# Nanobody variants against an Avibacterium HI0074 family protein

The target was the nucleotidyltransferase substrate binding protein, HI0074 family, from Avibacterium.

Target sequence: MKQEIRWQQRLQNYQRAFTQLTEFVQQPKLNKFEQQGLVQCFEYNYELAWRVMKDYLNYQGVSDIQGSRDAIRKAFNIGLIDDGQAWLDMVDDRILSVHSYNESTVNQIIEKIYRIYYPLFGQFEQKMVALCQENLA

Starting nanobody (VHH) binder, numbered sequentially along the chain: QVQLQESGGGLVQPGGSLRLSCAASGFIFAKKLWYWVRQAPEKGLEWVSTINWDIDITYYKDSVKGRFTVSRDNAKNTLYLQMNSLKPEDAAQYYCARAIRSSNSSNYRGQGTQVTVSS

Here is the predicted structure of the unmutated complex.
């Protein structure tokens, strides 16, 4: 039995979180309580995504990764992700989601989750699953 | 029970145009969000565009903005992807989908249609 690699273990957690986010995306309408759950799920997917990037980069021999922005920039540089600026915008929206009581700001974040961030999480899942399958082959 | 059928792919020269169709049967396009995705050989699924069916709002991956346009025809229960100024890097199998996942356990996409761009 092949011993699991750290970034692949974290990818499993990411996939579970992404399943939950996908369930929100598939709902035709969310009430305000469900919208809070969507935002929390986004935050968790974001945290796991950049930590998968960090773990993968560490596995490839890249050290001294200093936080999420650094992980995202380096992941973009090696082609793990295509839309580096959109991923960096998630950092700002994750911060805003914690501190905002403004319904308009929360609704803008939710719209970005649906239109941009969810597709990016799905594309990242697909990329990392493909890399994981190459290791098994 | 959603059945999706993509069509309209083919061979085109760089700079050419194609119009892809995604026809649904088994229900009306009632979900808020639908996606166009593509897959090149030896690559995973890549998001191309998002359409919000209810309010006719569209979003595009940066590399296709200005070249690709999503639209719909309610009477035909069909989504379209108009692709202009095609580049070799656009060559892929194109799918319409209700969700973007690496696993196909839900069967949320059709069989796809092949776009080939030859120099």
């Amino acid at each position: 039995m092949k011993q699991e690699i750290r970034w692949q273990q974290r990818l499993q957690n990411y996939q579970r979180a992404f399943t939950q986010l996908t369930e929100f995306v598939q709902q035709p309408k969310l009430n305000k309580f469900e919208q809070q759950g969507l935002v929390q799920c986004f935050e968790y997917n974001y945290e796991l995504a950049w930590r998968v990037m960090k773990d993968y980069l560490n596995y490839q021999g890249v050290s001294d990764i200093q936080g999420s922005r650094d992980a995202i920039r380096k992941a973009f540089n090696i082609g793990l992700i295509d839309d580096g600026q959109a991923w960096l915008d998630m950092v700002d929206d994750r911060i805003l989601s914690v501190h905002s009581y403004n319904e308009s700001t929360v609704n803008q974040i939710i719209e970005k989750i649906y239109r941009i961030y969810y597709p990016l999480f799905g594309q990242f899942e697909q990329k990392m699953v493909a890399l994981c399958q190459e290791n098994l082959a | 029970q959603v059945q999706l059928q993509e069509s309209g792919g083919g061979l085109v020269q760089p700079g050419g145009s194609l119009r892809l169709s995604c026809a649904a049967s088994g229900f009306i396009f009632a979900k808020k969000l639908w996606y166009w995705v593509r897959q090149a050989p030896e690559k995973g699924l890549e998001w191309v565009s998002t359409i919000n069916w209810d309010i006719d709002i569209t979003y595009y991956k940066d590399s296709v903005k200005g070249r690709f346009t999503v639209s719909r025809d309610n009477a035909k229960n069909t989504l379209y992807l108009q692709m202009n100024s095609l580049k070799p890097e656009d060559a892929a199998q194109y799918y319409c989908a209700r969700a973007i996942r690496s696993s196909n356990s839900s069967n949320y996409r059709g069989q796809g249609t092949q776009v080939t761009v030859s120099s």

All structures and outcomes here were computed predictions, and none was checked by experiment.

## Trial 1: R101Y

In the starting design, the binder's CDR3 residue Arg101 lay against target Phe18, Thr19 and Thr22, hydrogen-bonded to Thr19 and formed a salt bridge with Glu125. R101Y in the binder weakened predicted binding to the target.

The variant could not be placed reliably. Tyrosine offered plenty of surface but no positive charge, so losing the salt bridge was a likely cost. The starting design remained the current lead.

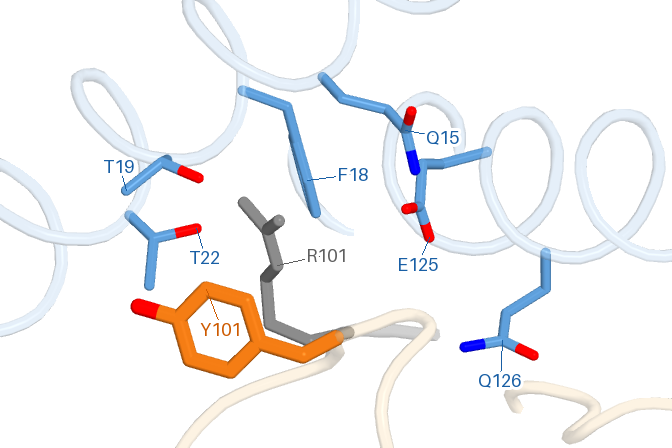
R101Y near target Phe18, Thr19, Thr22 and Glu125, with the old side chain gray, the new one orange and target residues blue. Each close-up shows one of several predicted models, with close polar atoms joined by dashes; the text goes by what most predictions agree on, which may be fewer bonds.

## Trial 2: K31H+A99T

Binder Lys31, in CDR1, had no consistent partner, while Ala99, in CDR3, grazed target Thr22, Gln26 and Tyr118. Binding-wise, the K31H+A99T variant was predicted to be impaired.

Its position on the target was uncertain. A branched threonine may have crowded the space alanine occupied, but either edit could have been responsible, and neither was kept.

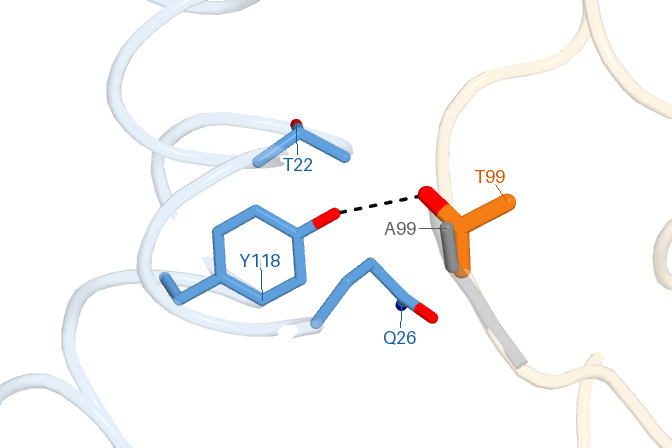
A99T beside target Thr22, Gln26 and Tyr118.

## Trial 3: W53A+I100P

Binder Trp53, in CDR2, made no lasting contact. Ile100 rested on target Tyr118, Pro119 and Gly122, with a backbone hydrogen bond to Tyr118. In the W53A+I100P variant, predicted recognition of the target was poorer than in the current lead.

No dependable arrangement emerged. Proline lacks an amide hydrogen and restricts the backbone, which made I100P the likelier culprit.

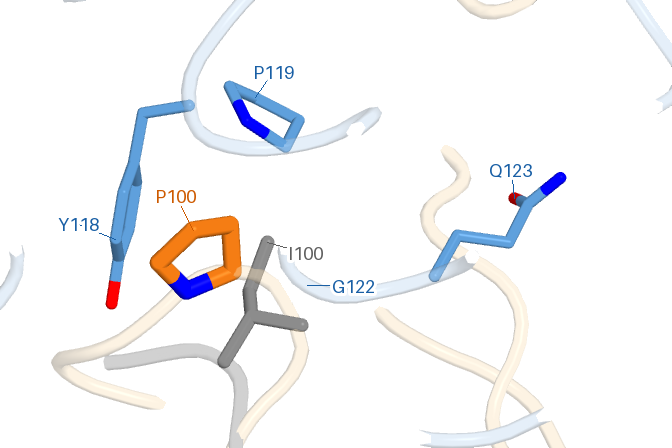
I100P, overlaid on the earlier design's pose, with target Tyr118, Pro119 and Gly122.

## Trial 4: K32Y+I100V+R101Y

Binder Lys32 leaned on target Pro28, while Ile100 and Arg101 together spanned the target helices carrying Tyr118 and Thr19. The modelled interaction between the target and the K32Y+I100V+R101Y variant suffered.

The new contacts were unresolved. R101Y had already hurt on its own and could have accounted for the loss, so the trial said little about its companions.

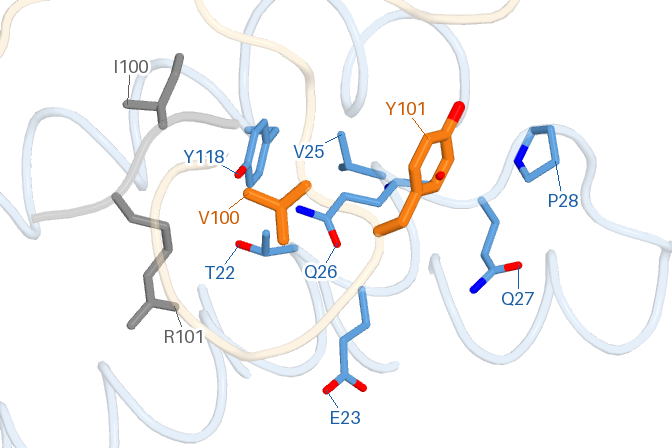
R101Y and I100V, superposed on the earlier design's pose, near target Thr22, Gln26 and Tyr118.

## Trial 5: K32Y+D54K

This trial paired an edit at binder Lys32, the neighbour of target Pro28, with one at CDR2 Asp54, which had no regular contact. Upon K32Y+D54K, the complex was predicted to form far more readily, and the variant became the current lead.

Tyr32 covered target Gln26 as well as Pro28, so broader packing may have helped. Binder Lys54, however, sat near the like charge of target Lys29, and framework Lys61 lost its salt bridge to target Asp83. The contacts did not fully explain so large a gain, and neither edit could be credited alone.

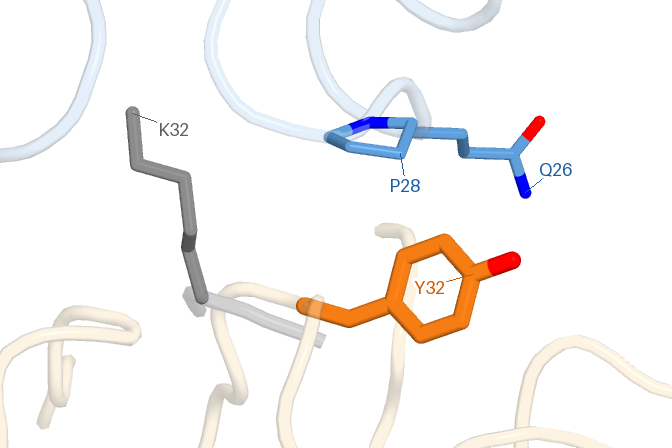
K32Y beside target Gln26 and Pro28.

## Trial 6: I57R+I100P

In the current lead, CDR2 Ile57 lay against target Arg115, and binder Ile100 retained its backbone bond to target Tyr118. I57R+I100P greatly weakened computed binding and was dropped.

The binder found no well-defined position. An arginine beside target Arg115 could have been repelled, and proline could have distorted CDR3.

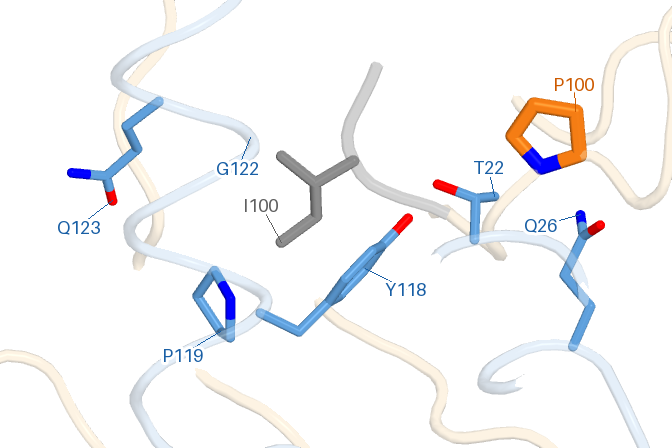
I100P, laid onto the earlier design's pose, among target Tyr118, Pro119 and Gly122.

## Trial 7: I28L+Y32K+W53L

Binder Ile28 had no stable contact, Tyr32 covered target Gln26 and Pro28, and binder Trp53 now lay against target Lys29 and Tyr114. In predicted binding, the I28L+Y32K+W53L variant was improved, and it became the current lead.

Neither new leucine engaged the target consistently, and the restored Lys32 only brushed Gln26 and Pro28. Binder Leu33, though, gained contact with target Val25. Removing the bulky tryptophan may have let CDR1 settle differently, although no edit was isolated. Tyr32 was evidently dispensable in this background.

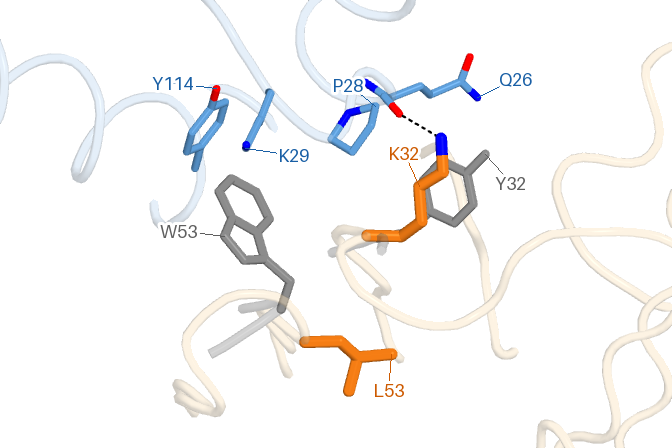
Y32K and W53L with target Gln26, Pro28, Lys29 and Tyr114.

## Trial 8: R101N

Binder Arg101 still linked the target's Phe18, Thr19 and Thr22 patch to Glu125. In the R101N variant, modelled recognition was far poorer than in the current lead.

No trustworthy complex resulted. Asparagine can form hydrogen bonds, but it is short and neutral. Taken with the tyrosine result, this suggested that the site needed arginine's combination of reach and charge.

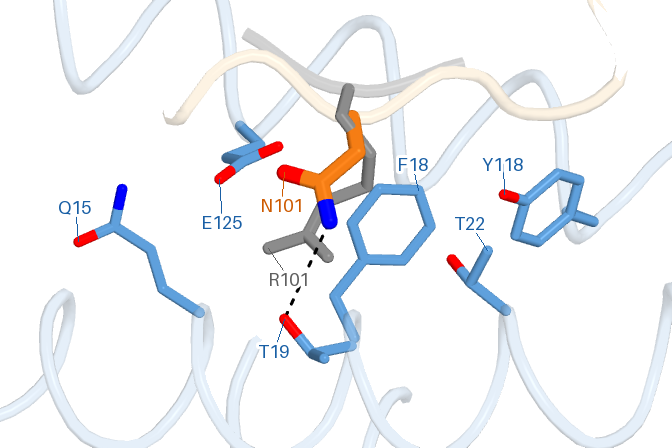
R101N among target Phe18, Thr19, Thr22 and Glu125.

## Trial 9: T50S+Y108S

Binder Thr50, in CDR2, skimmed target Tyr114, Arg115 and Pro119, and Tyr108, in CDR3, just reached target Gln26. The predicted interaction with the T50S+Y108S variant suffered badly, and both edits were discarded.

Ser50 lay against target Arg115 and hydrogen-bonded to its backbone, while Ser108 had no persistent partner. Framework Trp47 gained packing against target Gln123, but the hydrogen bonds from binder Tyr59 to target Glu111 and from the binder's Ser102 side chain to target Glu125 disappeared. A shift across the interface may have cost more than the new contacts repaid.

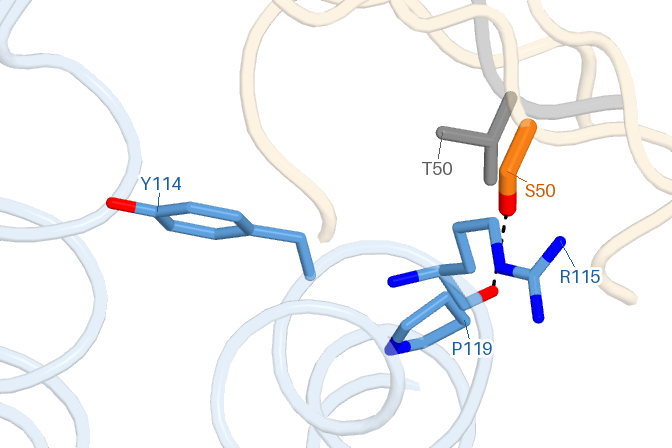
T50S beside target Tyr114, Arg115 and Pro119.

## Trial 10: K32Q+K54D+R101S

Binder Lys32 and Lys54 made glancing contacts around target Pro28, whereas binder Arg101 held the salt bridge to target Glu125. Upon K32Q+K54D+R101S, the complex was expected to form far less readily.

Its geometry was uncertain. Serine could supply neither arginine's length nor its charge, in keeping with the earlier losses at 101, though the other edits may have contributed.

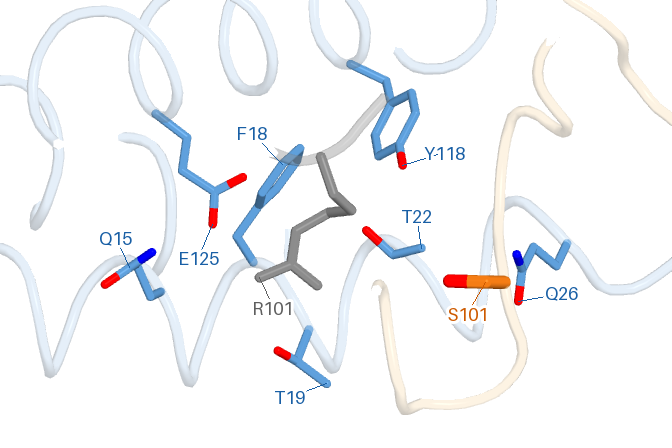
R101S, overlaid on the earlier design's pose, with target Phe18, Thr19, Thr22 and Glu125.

## Trial 11: K32M

Binder Lys32 made only light contact with target Gln26 and Pro28, where a helix gave way to a loop. K32M strengthened predicted binding and was carried into the current lead.

Met32 settled against both residues. Methionine is about as long and flexible as lysine but uncharged, so it probably covered the proline ring and the glutamine's methylenes without the cost of stripping water from a charged group.

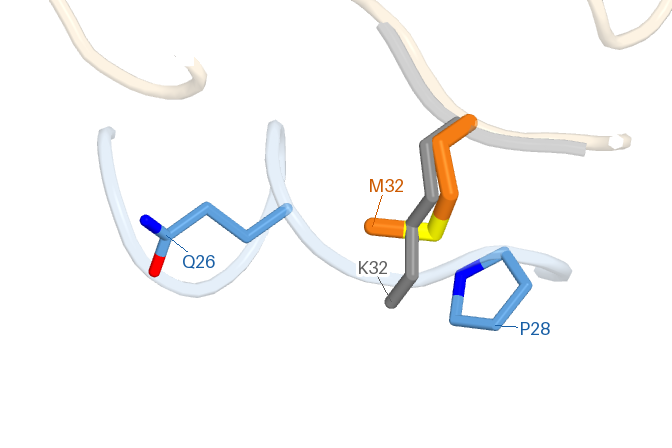
K32M beside target Gln26 and Pro28.

## Trial 12: K31Y+Y35L+S102W

Binder Lys31 grazed target Pro28. Binder Tyr35 sat against target Val25, Tyr118 and Pro119 and hydrogen-bonded to the Tyr114 backbone. Binder Ser102 bonded to target Glu125 through backbone and side chain, also touching Gln126 and Val129. Binding-wise, the K31Y+Y35L+S102W variant was computed to be severely impaired.

It had no reliable placement. Leucine lacked the tyrosine hydroxyl, and tryptophan was probably too large for the serine's site, but the blame could not be divided among the three edits.

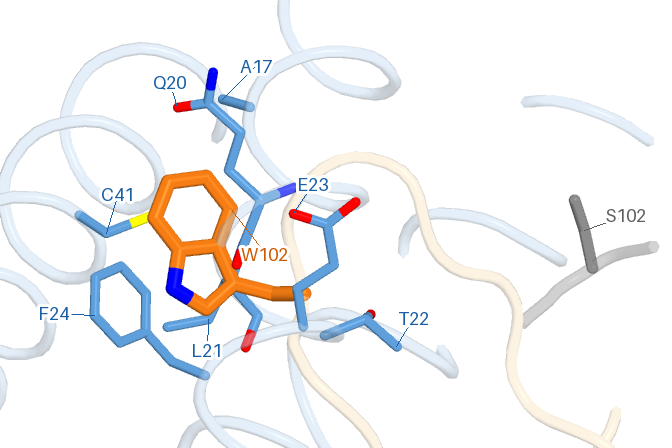
S102W, superposed on the earlier design's pose, near target Gln20, Leu21 and Phe24.

## Trial 13: I100T

Binder Ile100 lay on the target helix across Tyr118, Pro119 and Gly122. In the I100T variant, predicted recognition was much poorer than in the current lead.

The new contacts could not be read with confidence. Threonine kept the beta branch and an ordinary backbone, so the likely problem was a smaller, more polar side chain on the nonpolar surface that Gly122 left open.

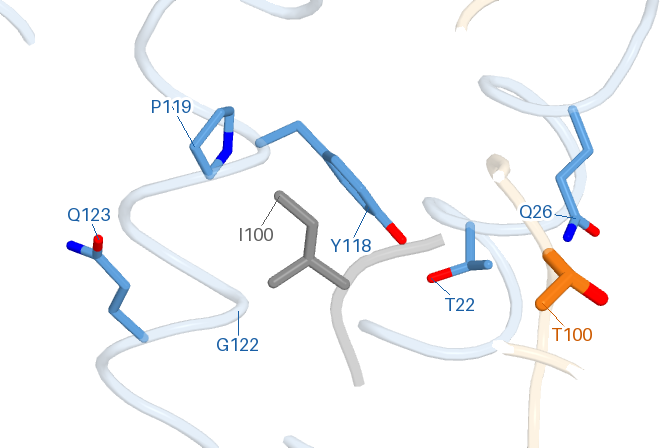
I100T, laid onto the earlier design's pose, with target Tyr118, Pro119 and Gly122.

## Trial 14: I100V+R101Y

Binder Ile100 and Arg101 held adjoining target patches, around Tyr118 and between Thr19 and Glu125. The modelled interaction with the I100V+R101Y variant suffered heavily.

No convincing binding mode appeared. Valine trimmed only one carbon, whereas tyrosine removed the charge, so R101Y was the stronger suspect.

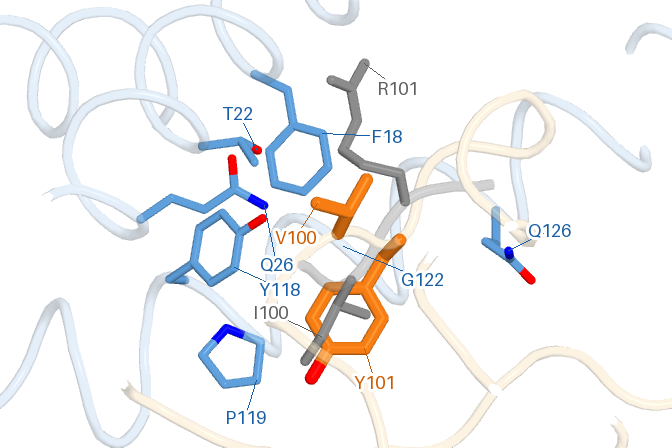
R101Y and I100V among target Phe18, Thr22, Tyr118 and Pro119.

## Trial 15: K31Y

Binder Lys31 sat at the rim of the interface, scarcely reaching target Pro28. Upon K31Y, the complex was predicted to form much less readily.

The variant's placement was unresolved, and so slight an original contact did not explain the loss. The result did show that K31Y could have sufficed for the drop in trial 12, leaving the effects of Y35L and S102W open.

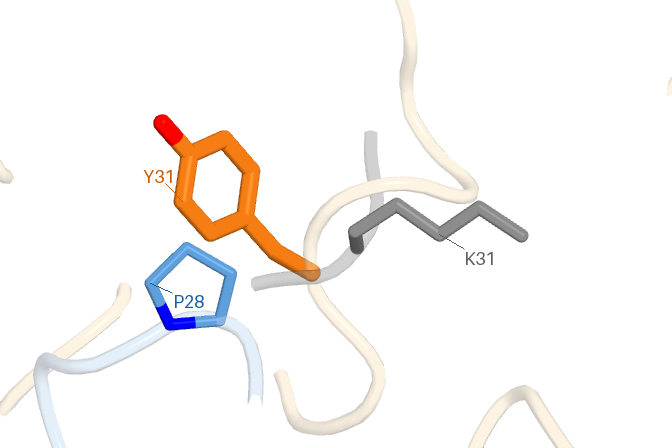
K31Y beside target Pro28.

## Trial 16: M32Y+K54G+I100P

Binder Met32 covered target Gln26 and Pro28, and binder Lys54 by now rested on Pro28 and hydrogen-bonded to the target's Gln27 backbone. Binder Ile100 remained bonded to target Tyr118. M32Y+K54G+I100P sharply weakened predicted binding.

The complex was poorly defined. Glycine removed the side chain that reached the target loop, and proline at 100 again accompanied a loss, plausibly by reshaping CDR3.

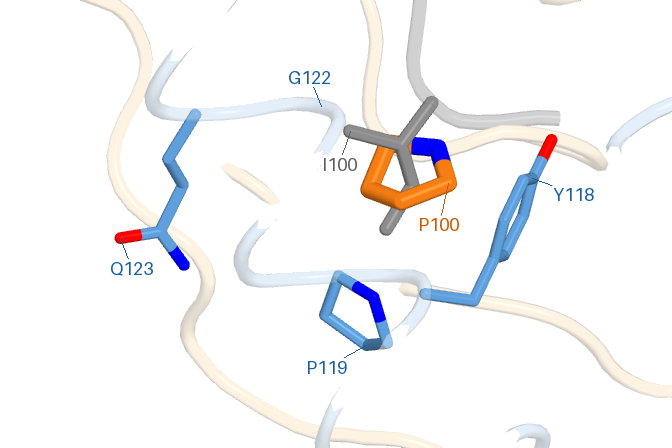
I100P with target Tyr118, Pro119, Gly122 and Gln123.

## Trial 17: I57Y+I100V+R101Y

Binder Ile57 no longer had a regular partner, while Ile100 and Arg101 still engaged target Tyr118 and Glu125, respectively. In the I57Y+I100V+R101Y variant, computed recognition fell far below that of the current lead.

The binder's position was again doubtful. Tyrosine at 57 did not rescue the CDR3 pair from trial 14, which probably drove this loss too.

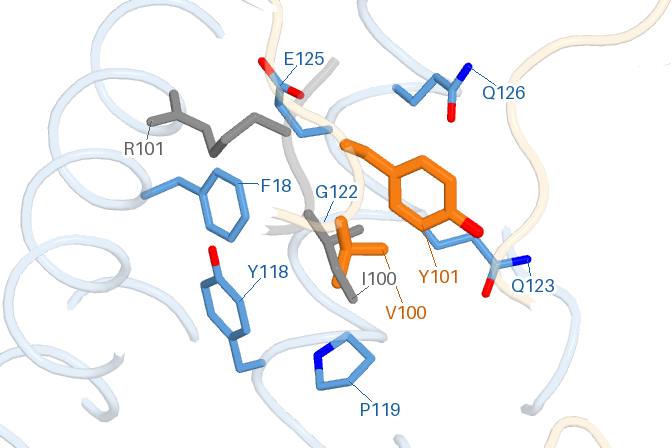
R101Y and I100V near target Phe18, Tyr118, Gly122 and Glu125.

## Trial 18: M32Y+I57L+R101Y

Binder Met32 lay on target Gln26 and Pro28, binder Ile57 had no lasting contact, and binder Arg101 bridged target Thr19 and Glu125. The predicted interaction with the M32Y+I57L+R101Y variant suffered greatly, and the current lead stood.

No new contacts could be assigned securely. Tyrosine at 32 had been accommodated earlier and I57L was conservative, so the missing arginine was the simplest explanation.

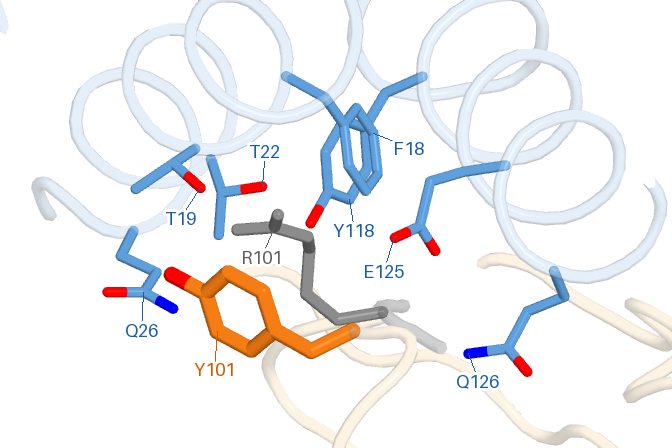
R101Y among target Phe18, Thr19, Thr22 and Glu125.

## The best design: I28L+K32M+W53L+D54K

The variant from trial 11 ranked best overall, with a confidently modelled interface and far better predicted binding than the start.

Final sequence: QVQLQESGGGLVQPGGSLRLSCAASGFLFAKMLWYWVRQAPEKGLEWVSTINLKIDITYYKDSVKGRFTVSRDNAKNTLYLQMNSLKPEDAAQYYCARAIRSSNSSNYRGQGTQVTVSS

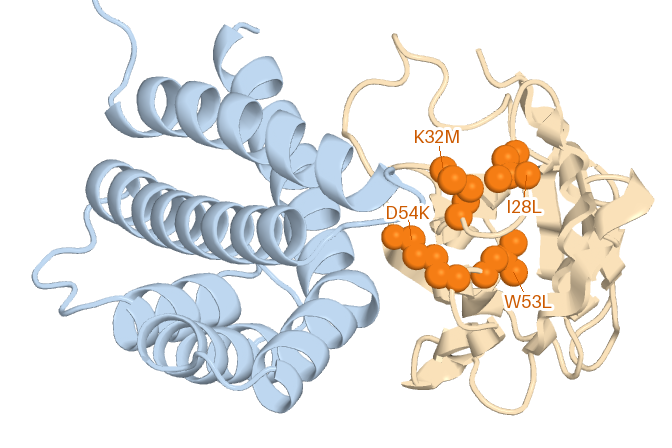
The whole final complex, with the target pale blue, the binder pale orange and side chains that differ from the start as orange spheres.

## What the predictions favored

The predictions favored a CDR3 that spanned two target helices. At binder position 101 that meant arginine, long enough to lie along target Phe18, Thr19 and Thr22 and charged to pair with Glu125. At 100 it meant nonpolar isoleucine on target Tyr118, Pro119 and Gly122. Tyrosine or asparagine at 101 and threonine at 100 each hurt alone. Proline and valine at 100 appeared only in losing combinations.

At the target loop around Pro28, uncharged methionine was preferred to lysine at binder position 32. Binder Lys54 reached the target's Gln27 backbone in the final model, although its contribution, like those of binder Leu28 and Leu53, was never isolated.

The remaining interface combined packing with hydrogen bonds. The binder's small, polar Ser102 met target Glu125, and its Leu33 and Tyr35 covered the surface around target Val25 and Tyr114. Binder Leu45, Trp47 and Tyr59 followed the target helix from Gln126 back to Glu111.

The predictions argued against removing the charge at 101, adding polarity at 100, or assuming that lightly engaged binder residues were free to change: both K31Y and T50S+Y108S brought large computed losses.